Designing a nanobody against a Piscinibacter cupredoxin domain

The target is a cupredoxin domain-containing protein from an unclassified Piscinibacter, possibly just one domain of it: METRTMMTTARHWVAALMALHTLPAQAGDHVVPQKGNAFAVKRLEIRVGDTVRFLNLDPVPHNAFSLSPGNPFDTKILTKGESRDISFDNPGIVDIECAIHPGMQMSIEVRR

The starting binder is a nanobody (VHH) of 115 residues: QVQLVESGGGLVQAGGSLRLSCAASGFTVGDYLMAWYRQAPGKEREWVAAIIPGIDVTKYADSVKGRFTISRDNAKNTVYLQMNSLKPEDTAVYYCYVLKGGEYWGQGTQVTVSA

This is the structural model for those sequences.
């Protein structure tokens, strides 16, 4: 009498649940942590229309801002655990810094 | 509706001082990144100074550092650029700027520094 059918069904469901939980981030999603008064990523390459989440993991406040042409932004102040999503809609080099901490910088290259 | 109106430009001798004002309406100046840019004849518009919302941190282009000061008066909803020790190379149209979802510019005010 067939117990194999139940085992096969259980494995199939576990794989489907694991696939849903392990799906790659949606196209265009990137996370840049801020820790130790630094961006954890110094150079990041993304595509036009991608979104970057700036996430403050420090106990002190940060922002991330840029006045680079084509993709200016300011996350505003992020306190510990806060994040802000920024969309990059134009190709180019985006020089990003924290206004609070000198030398806290990174760059993003936005490709077509 | 965002509106920025610059004033205070004029003719000044080298070594002199001017204070530019940018009166804002349609938003609160303390909530958004504000800046001054300038454009000299035949050159591209360039960033001069910025003030970061919430913390009053100021940033300056190297060419003006130590001579220019950006400031904000929230009660008057106005941003200033104090320009000291002016040089002929500071001659330009100066523009107020705000980053509020997008970029917004004032009409500009002429600063002319004579030798």
């Amino acid at each position: 009498m067939e117990t194999r059918t139940m085992m096969t069904t259980a494995r199939h469901w576990v794989a489907a649940l694991m696939a849903l939980h392990t799906l790659p981030a949606q196209a265009g999603d990137h996370v840049v942590p801020q820790k130790g008064n630094a961006f954890a990523v110094k150079r990041l390459e993304i595509r036009v229309g991608d979104t970057v989440r700036f996430l403050n993991l420090d106990p002190v406040p940060h922002n991330a801002f840029s006045l680079s042409p084509g993709n200016p932004f300011d996350t505003k102040i992020l306190t510990k655990g806060e994040s802000r999503d920024i969309s990059f809609d134009n190709p180019g080099i985006v020089d990003i810094e924290c206004a609070i901490h000198p030398g806290m910088q990174m760059s993003i290259e936005v490709r077509r | 509706q965002v509106q920025l109106v610059e004033s205070g430009g004029g003719l000044v001798q080298a070594g002199g001082s001017l204070r530019l004002s940018c009166a804002a309406s349609g938003f609160t100046v303390g909530d958004y990144l504000m800046a001054w840019y300038r454009q000299a004849p035949g050159k591209e518009r360039e960033w001069v100074a910025a003030i970061i919302p919430g913390i009053d941190v100021t940033k300056y282009a190297d060419s003006v550092k130590g001579r220019f000061t950006i400031s904000r008066d929230n009660a008057k909803n106005t941003v200033y650029l104090q320009m000291n020790s002016l040089k002929p190379e500071d001659t330009a149209v100066y523009y107020c700027y705000v980053l509020k979802g997008g970029e917004y510019w004032g009409q500009g005010t002429q600063v002319t520094v004579s030798a």

The site lies mostly in loops. The target offers nonpolar surface at Phe65, Leu67, Pro72, Phe73, Ala99 and Ile100, alongside charged Asp74, Lys76 and, on a strand, Glu97. The starting binder meets it with all three complementarity-determining regions (CDRs) and framework Trp47. Numbering is sequential along each chain and follows no antibody scheme.

All structures and binding outcomes here come from computation, not measurement. Each trial makes substitutions in the reference, the best design so far, and is compared with it.

1. K59M with L99Y gives a large predicted loss. In the reference, CDR2 Lys59 lies against target Phe65 and Ala99 and forms a salt bridge with Glu97, while CDR3 Leu99 rests on target Pro72 and Phe73. The variant has no reliable bound structure. Methionine cannot keep the salt bridge and tyrosine adds bulk and a hydroxyl, so either could be responsible.

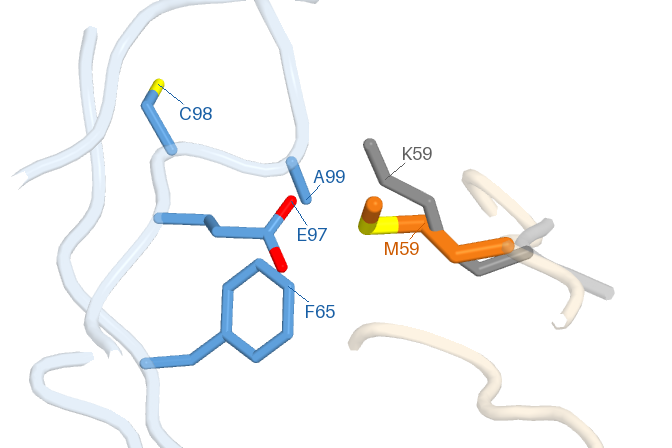
Binder K59M near target Phe65, Glu97 and Ala99, with the old side chain gray, the new one orange and target residues blue. Throughout, dashed lines are the polar contacts of just the one model drawn; the text follows the consensus of the predictions, so the two can differ.

2. With L33F and K59N, the modelled interface deteriorates sharply. CDR1 Leu33 normally sits against target Phe65 and Leu67, but this variant cannot be placed with confidence. Phenylalanine may crowd that spot, and asparagine lacks both the reach and the charge of lysine.

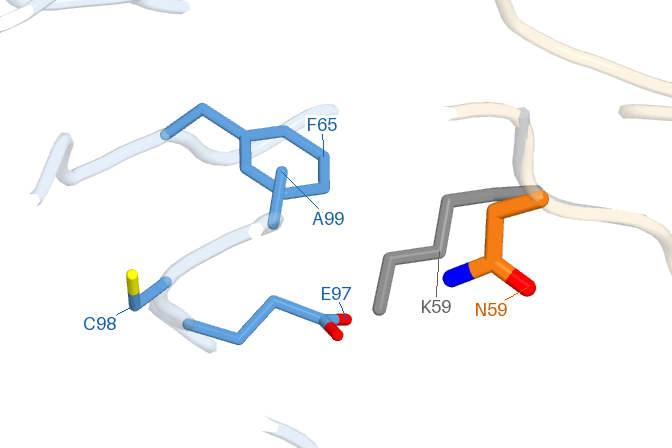
Binder K59N, overlaid on the reference pose, near target Phe65, Glu97 and Ala99.

3. L33Y alone is expected to reduce affinity greatly. No dependable binding mode remains, so one change here is enough to unsettle the model. A plausible reading is that the space beside target Phe65 and Leu67 accepts leucine but not a large, rigid ring.

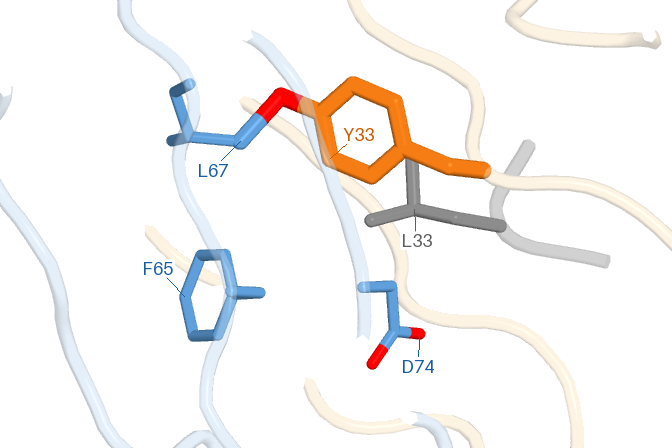
Binder L33Y beside target Phe65, Leu67 and Asp74.

4. L33R with V57A also brings a large predicted loss. Arginine puts a long, charged side chain where leucine met nonpolar surface, and alanine trims the CDR2 valine that touched target Ala99. Both could weaken packing, although the variant's placement is too uncertain to tell.

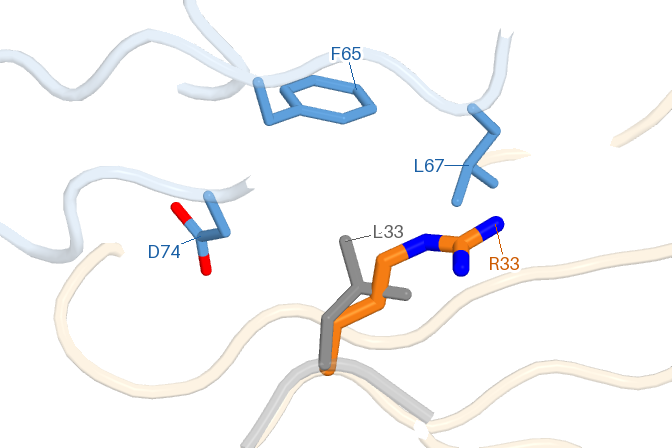
Binder L33R, overlaid on the reference pose, beside target Phe65, Leu67 and Asp74.

5. K59Q by itself makes the modelled interface deteriorate severely. Glutamine is polar and fairly long, yet no convincing complex forms. Being neutral, it cannot replace the salt bridge to target Glu97, which suggests that lysine's charge matters, perhaps together with the packing of its hydrocarbon stem.

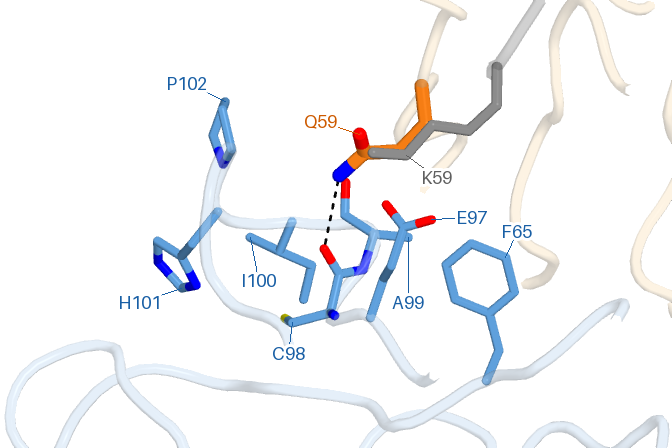
Binder K59Q with target Phe65 and the stretch from Glu97 to Pro102.

6. P53R and I55V together produce a predicted loss. In CDR2, Pro53 lay against target Lys76, whereas arginine brings a second positive charge close to it. Binder Ile55 reached target Ile77 and Ile100, but the shorter valine holds no lasting contact. Repulsion and lost packing may both contribute.

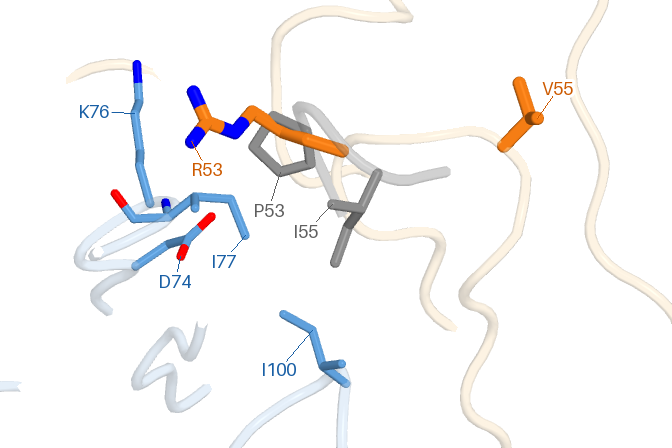
Binder P53R and I55V with target Asp74, Lys76, Ile77 and Ile100.

7. L33V is expected to reduce affinity. Valine keeps the contact with target Leu67 but exchanges Phe65 for Asp74. Elsewhere, binder Pro53, Ile55 and Lys59 lose their contacts with target Lys76, Ile77 and Ala99, respectively. A shorter side chain, branched nearer the backbone, seems to seat the binder differently, though it costs less than tyrosine does.

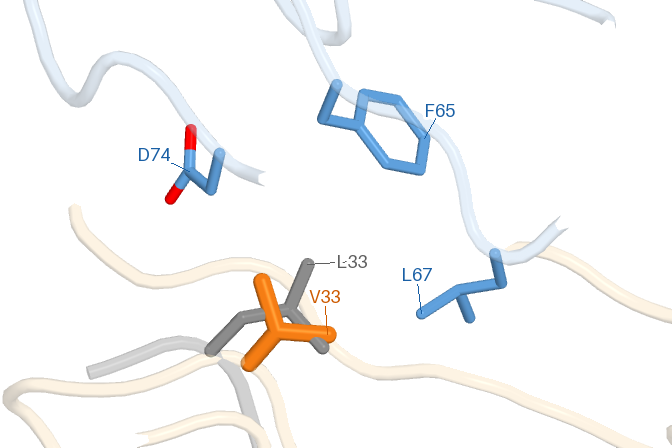
Binder L33V beside target Phe65, Leu67 and Asp74.

8. Combining L33F with K59H leads to a large predicted loss. There is no trustworthy pose to inspect. Histidine is shorter than lysine and mostly uncharged at neutral pH, so it is probably a poor partner for target Glu97, while the ring at binder position 33 may again be too bulky.

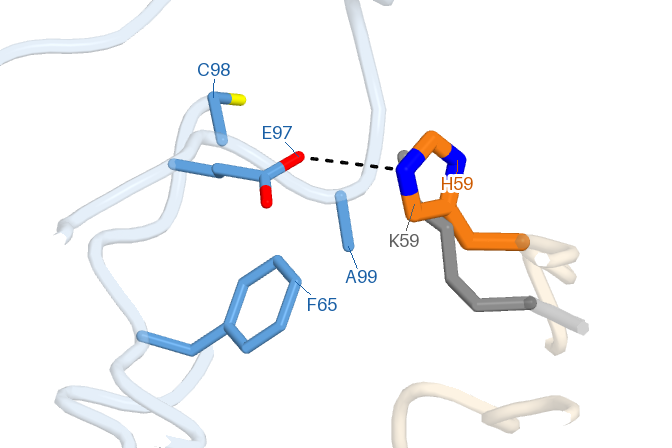
Binder K59H near target Phe65, Glu97 and Ala99.

9. Under Y32W and L33M, the modelled interface deteriorates greatly. CDR1 Tyr32 only grazed target Lys76, and tryptophan enlarges it. Methionine keeps the neighbouring position nonpolar but gives up leucine's branched shape. With the bound arrangement unresolved, the two effects cannot be separated.

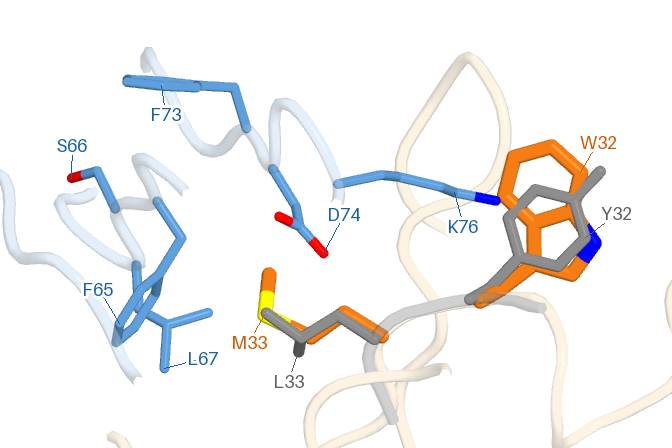
Binder Y32W and L33M with target Phe65, Leu67, Asp74 and Lys76.

10. I55T with Y97F yields a predicted loss. Threonine only brushes target Ala99 and Ile100, where isoleucine had packed against Ile77 and Ile100. In CDR3, residue 97 moves from target Leu67 to Pro72. Binder Tyr37 gains a hydrogen bond to the Leu67 backbone and binder Ala50 meets that same residue, but binder Lys59 leaves target Ala99. The weakened CDR2 packing may outweigh the new contacts.

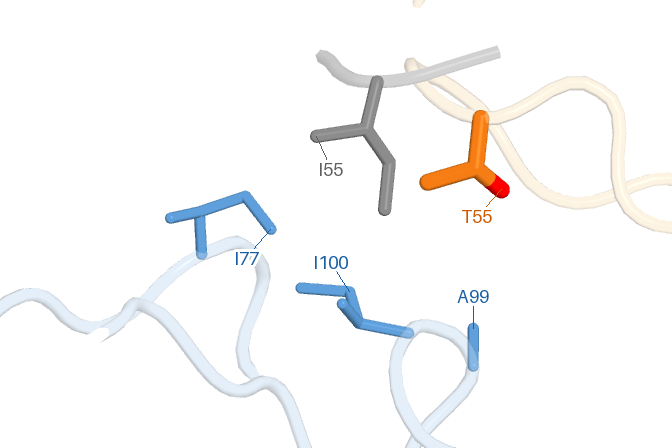
Binder I55T near target Ile77, Ala99 and Ile100.

11. Y97L is expected to enhance affinity, and this variant replaces the starting design as the reference. Leucine contacts target Pro72 instead of Leu67. Framework Tyr37 now hydrogen-bonds to the backbone of target Leu67 and lies against Leu67 and Pro69. The gain comes even though binder Pro53, Ile55 and Val57 lose their packing with target Lys76, Ile77 and Ala99. Since phenylalanine at 97 was accompanied by the same hydrogen bond, removing the tyrosine may give Tyr37 room to approach, although trial 10 shows that this bond does not guarantee a gain.

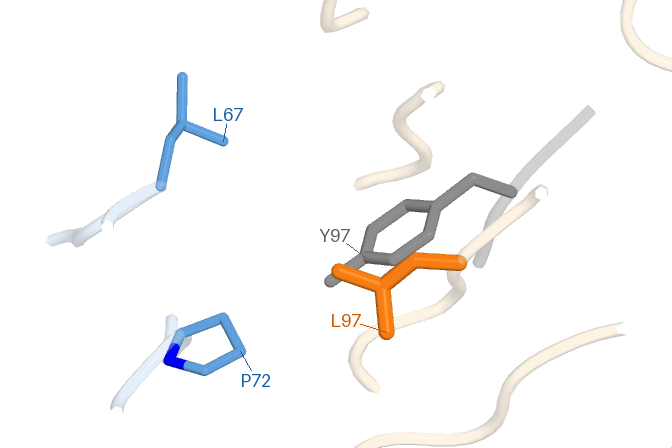
Binder Y97L with target Leu67 and Pro72.

12. Adding I52L and P53K makes the modelled interface deteriorate. Leucine at CDR2 position 52 touches target Phe65 and Ala99, just as isoleucine did. Binder Pro53 only skimmed target Asp74 in this reference, and lysine finds no stable partner, while binder Tyr32 gains contact with target Lys76. These contacts do not explain the loss; proline's rigidity may help to shape the loop.

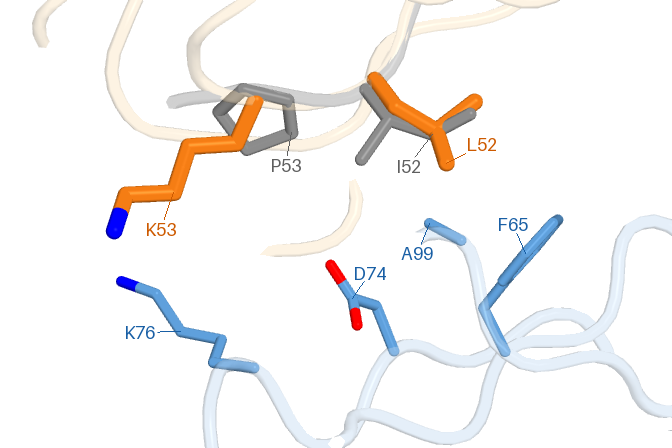
Binder I52L and P53K with target Phe65, Asp74, Lys76 and Ala99.

13. Y32F leaves predicted affinity about the same, and the reference is kept. Either ring makes only glancing contact with target Lys76, so the hydroxyl appears to contribute little.

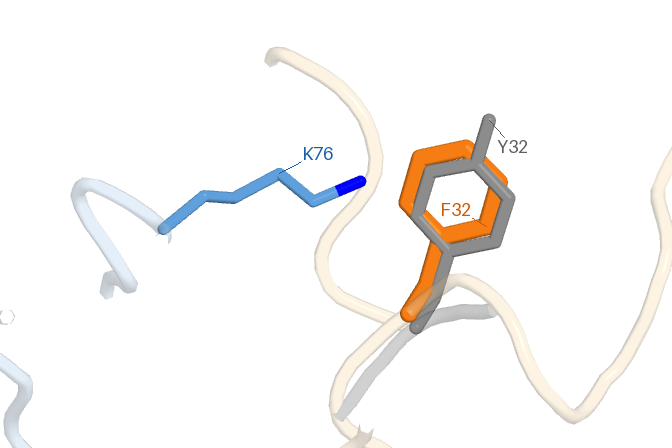
Binder Y32F beside target Lys76.

14. I55L with L99F gives a predicted gain, and both enter the reference. Binder residue 55 shifts from target Ala99 to Ile100. Phenylalanine at 99 keeps the contacts with target Pro72 and Phe73 and also reaches Asp74. Aromatic rings often pack well against proline and other rings, which may help here, but neither substitution is tested alone.

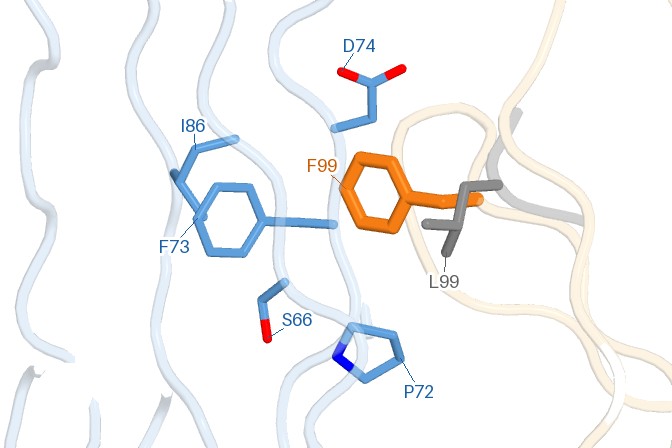
Binder L99F with target Pro72, Phe73 and Asp74.

15. With I52F and L55I, the modelled interface improves, and the variant becomes the reference. Phenylalanine meets the same target residues as isoleucine, Phe65 and Ala99. Binder position 55 returns to its original isoleucine and loosens to a faint contact with target Ile100. The broader ring at 52 may cover its patch more fully, though the paired change leaves the credit uncertain.

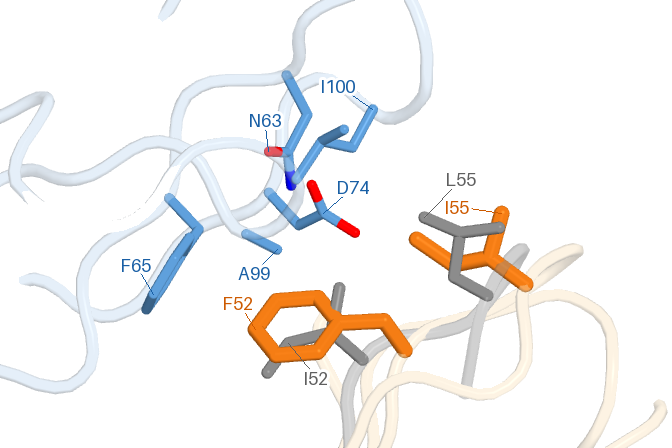
Binder I52F and L55I with target Phe65, Ala99 and Ile100.

16. L33I with E103D is expected to reduce affinity greatly, so neither is kept. In the reference, binder Leu33 now rests against target Asp74, and CDR3 Glu103 against target Pro72. Moving a branch point and removing one methylene look conservative, yet the binder no longer docks convincingly. The earlier sensitivity of position 33 makes it a suspect, without clearing the aspartate.

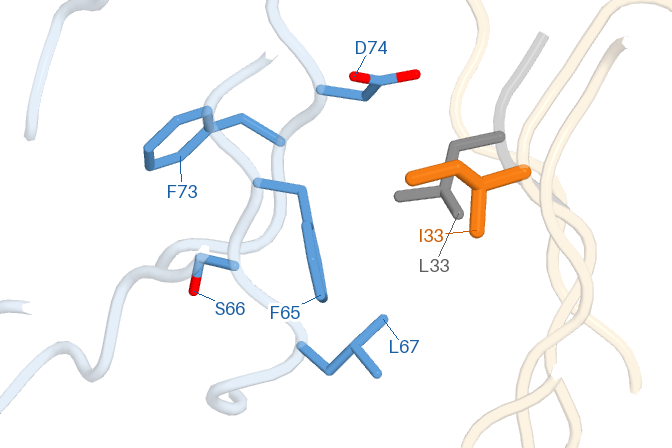
Binder L33I among target Phe65, Leu67, Phe73 and Asp74.

The best design overall is the one from trial 15: QVQLVESGGGLVQAGGSLRLSCAASGFTVGDYLMAWYRQAPGKEREWVAAIFPGIDVTKYADSVKGRFTISRDNAKNTVYLQMNSLKPEDTAVYYCLVFKGGEYWGQGTQVTVSA

It differs from the start by I52F, Y97L and L99F, which together give a large predicted gain and a confidently modelled interface.

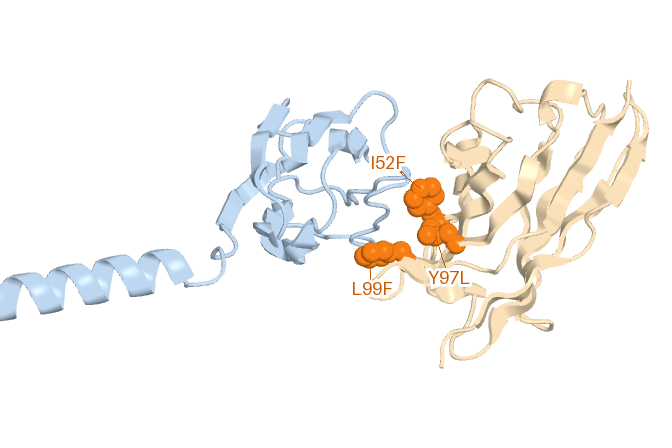
The whole final complex, with the target pale blue, the binder pale orange and the side chains of I52F, Y97L and L99F as orange spheres.

Against this target, the predictions favor broad nonpolar packing supported by a few polar links. In CDR2, they favor Lys59 for its salt bridge to target Glu97, with aromatic Phe52 against target Phe65 and Ala99 and with Val57 also covering that alanine. In CDR3, they favor leucine over tyrosine at 97, and the best design has phenylalanine at 99. These two join Glu103 around target Pro72, with Phe99 extending to target Phe73. Binder Tyr37, Trp47 and Ala50 gather around target Leu67, with Tyr37 bonding to its backbone, while binder Asp31 and Tyr32 hold target Lys76 through a backbone hydrogen bond and packing.

The predictions also favor keeping leucine at binder position 33, where both a larger and a smaller side chain lose on their own. They argue against removing the charge at 59 and, less firmly because the evidence comes from paired substitutions, against a positive residue in place of Pro53 or a smaller residue at 55.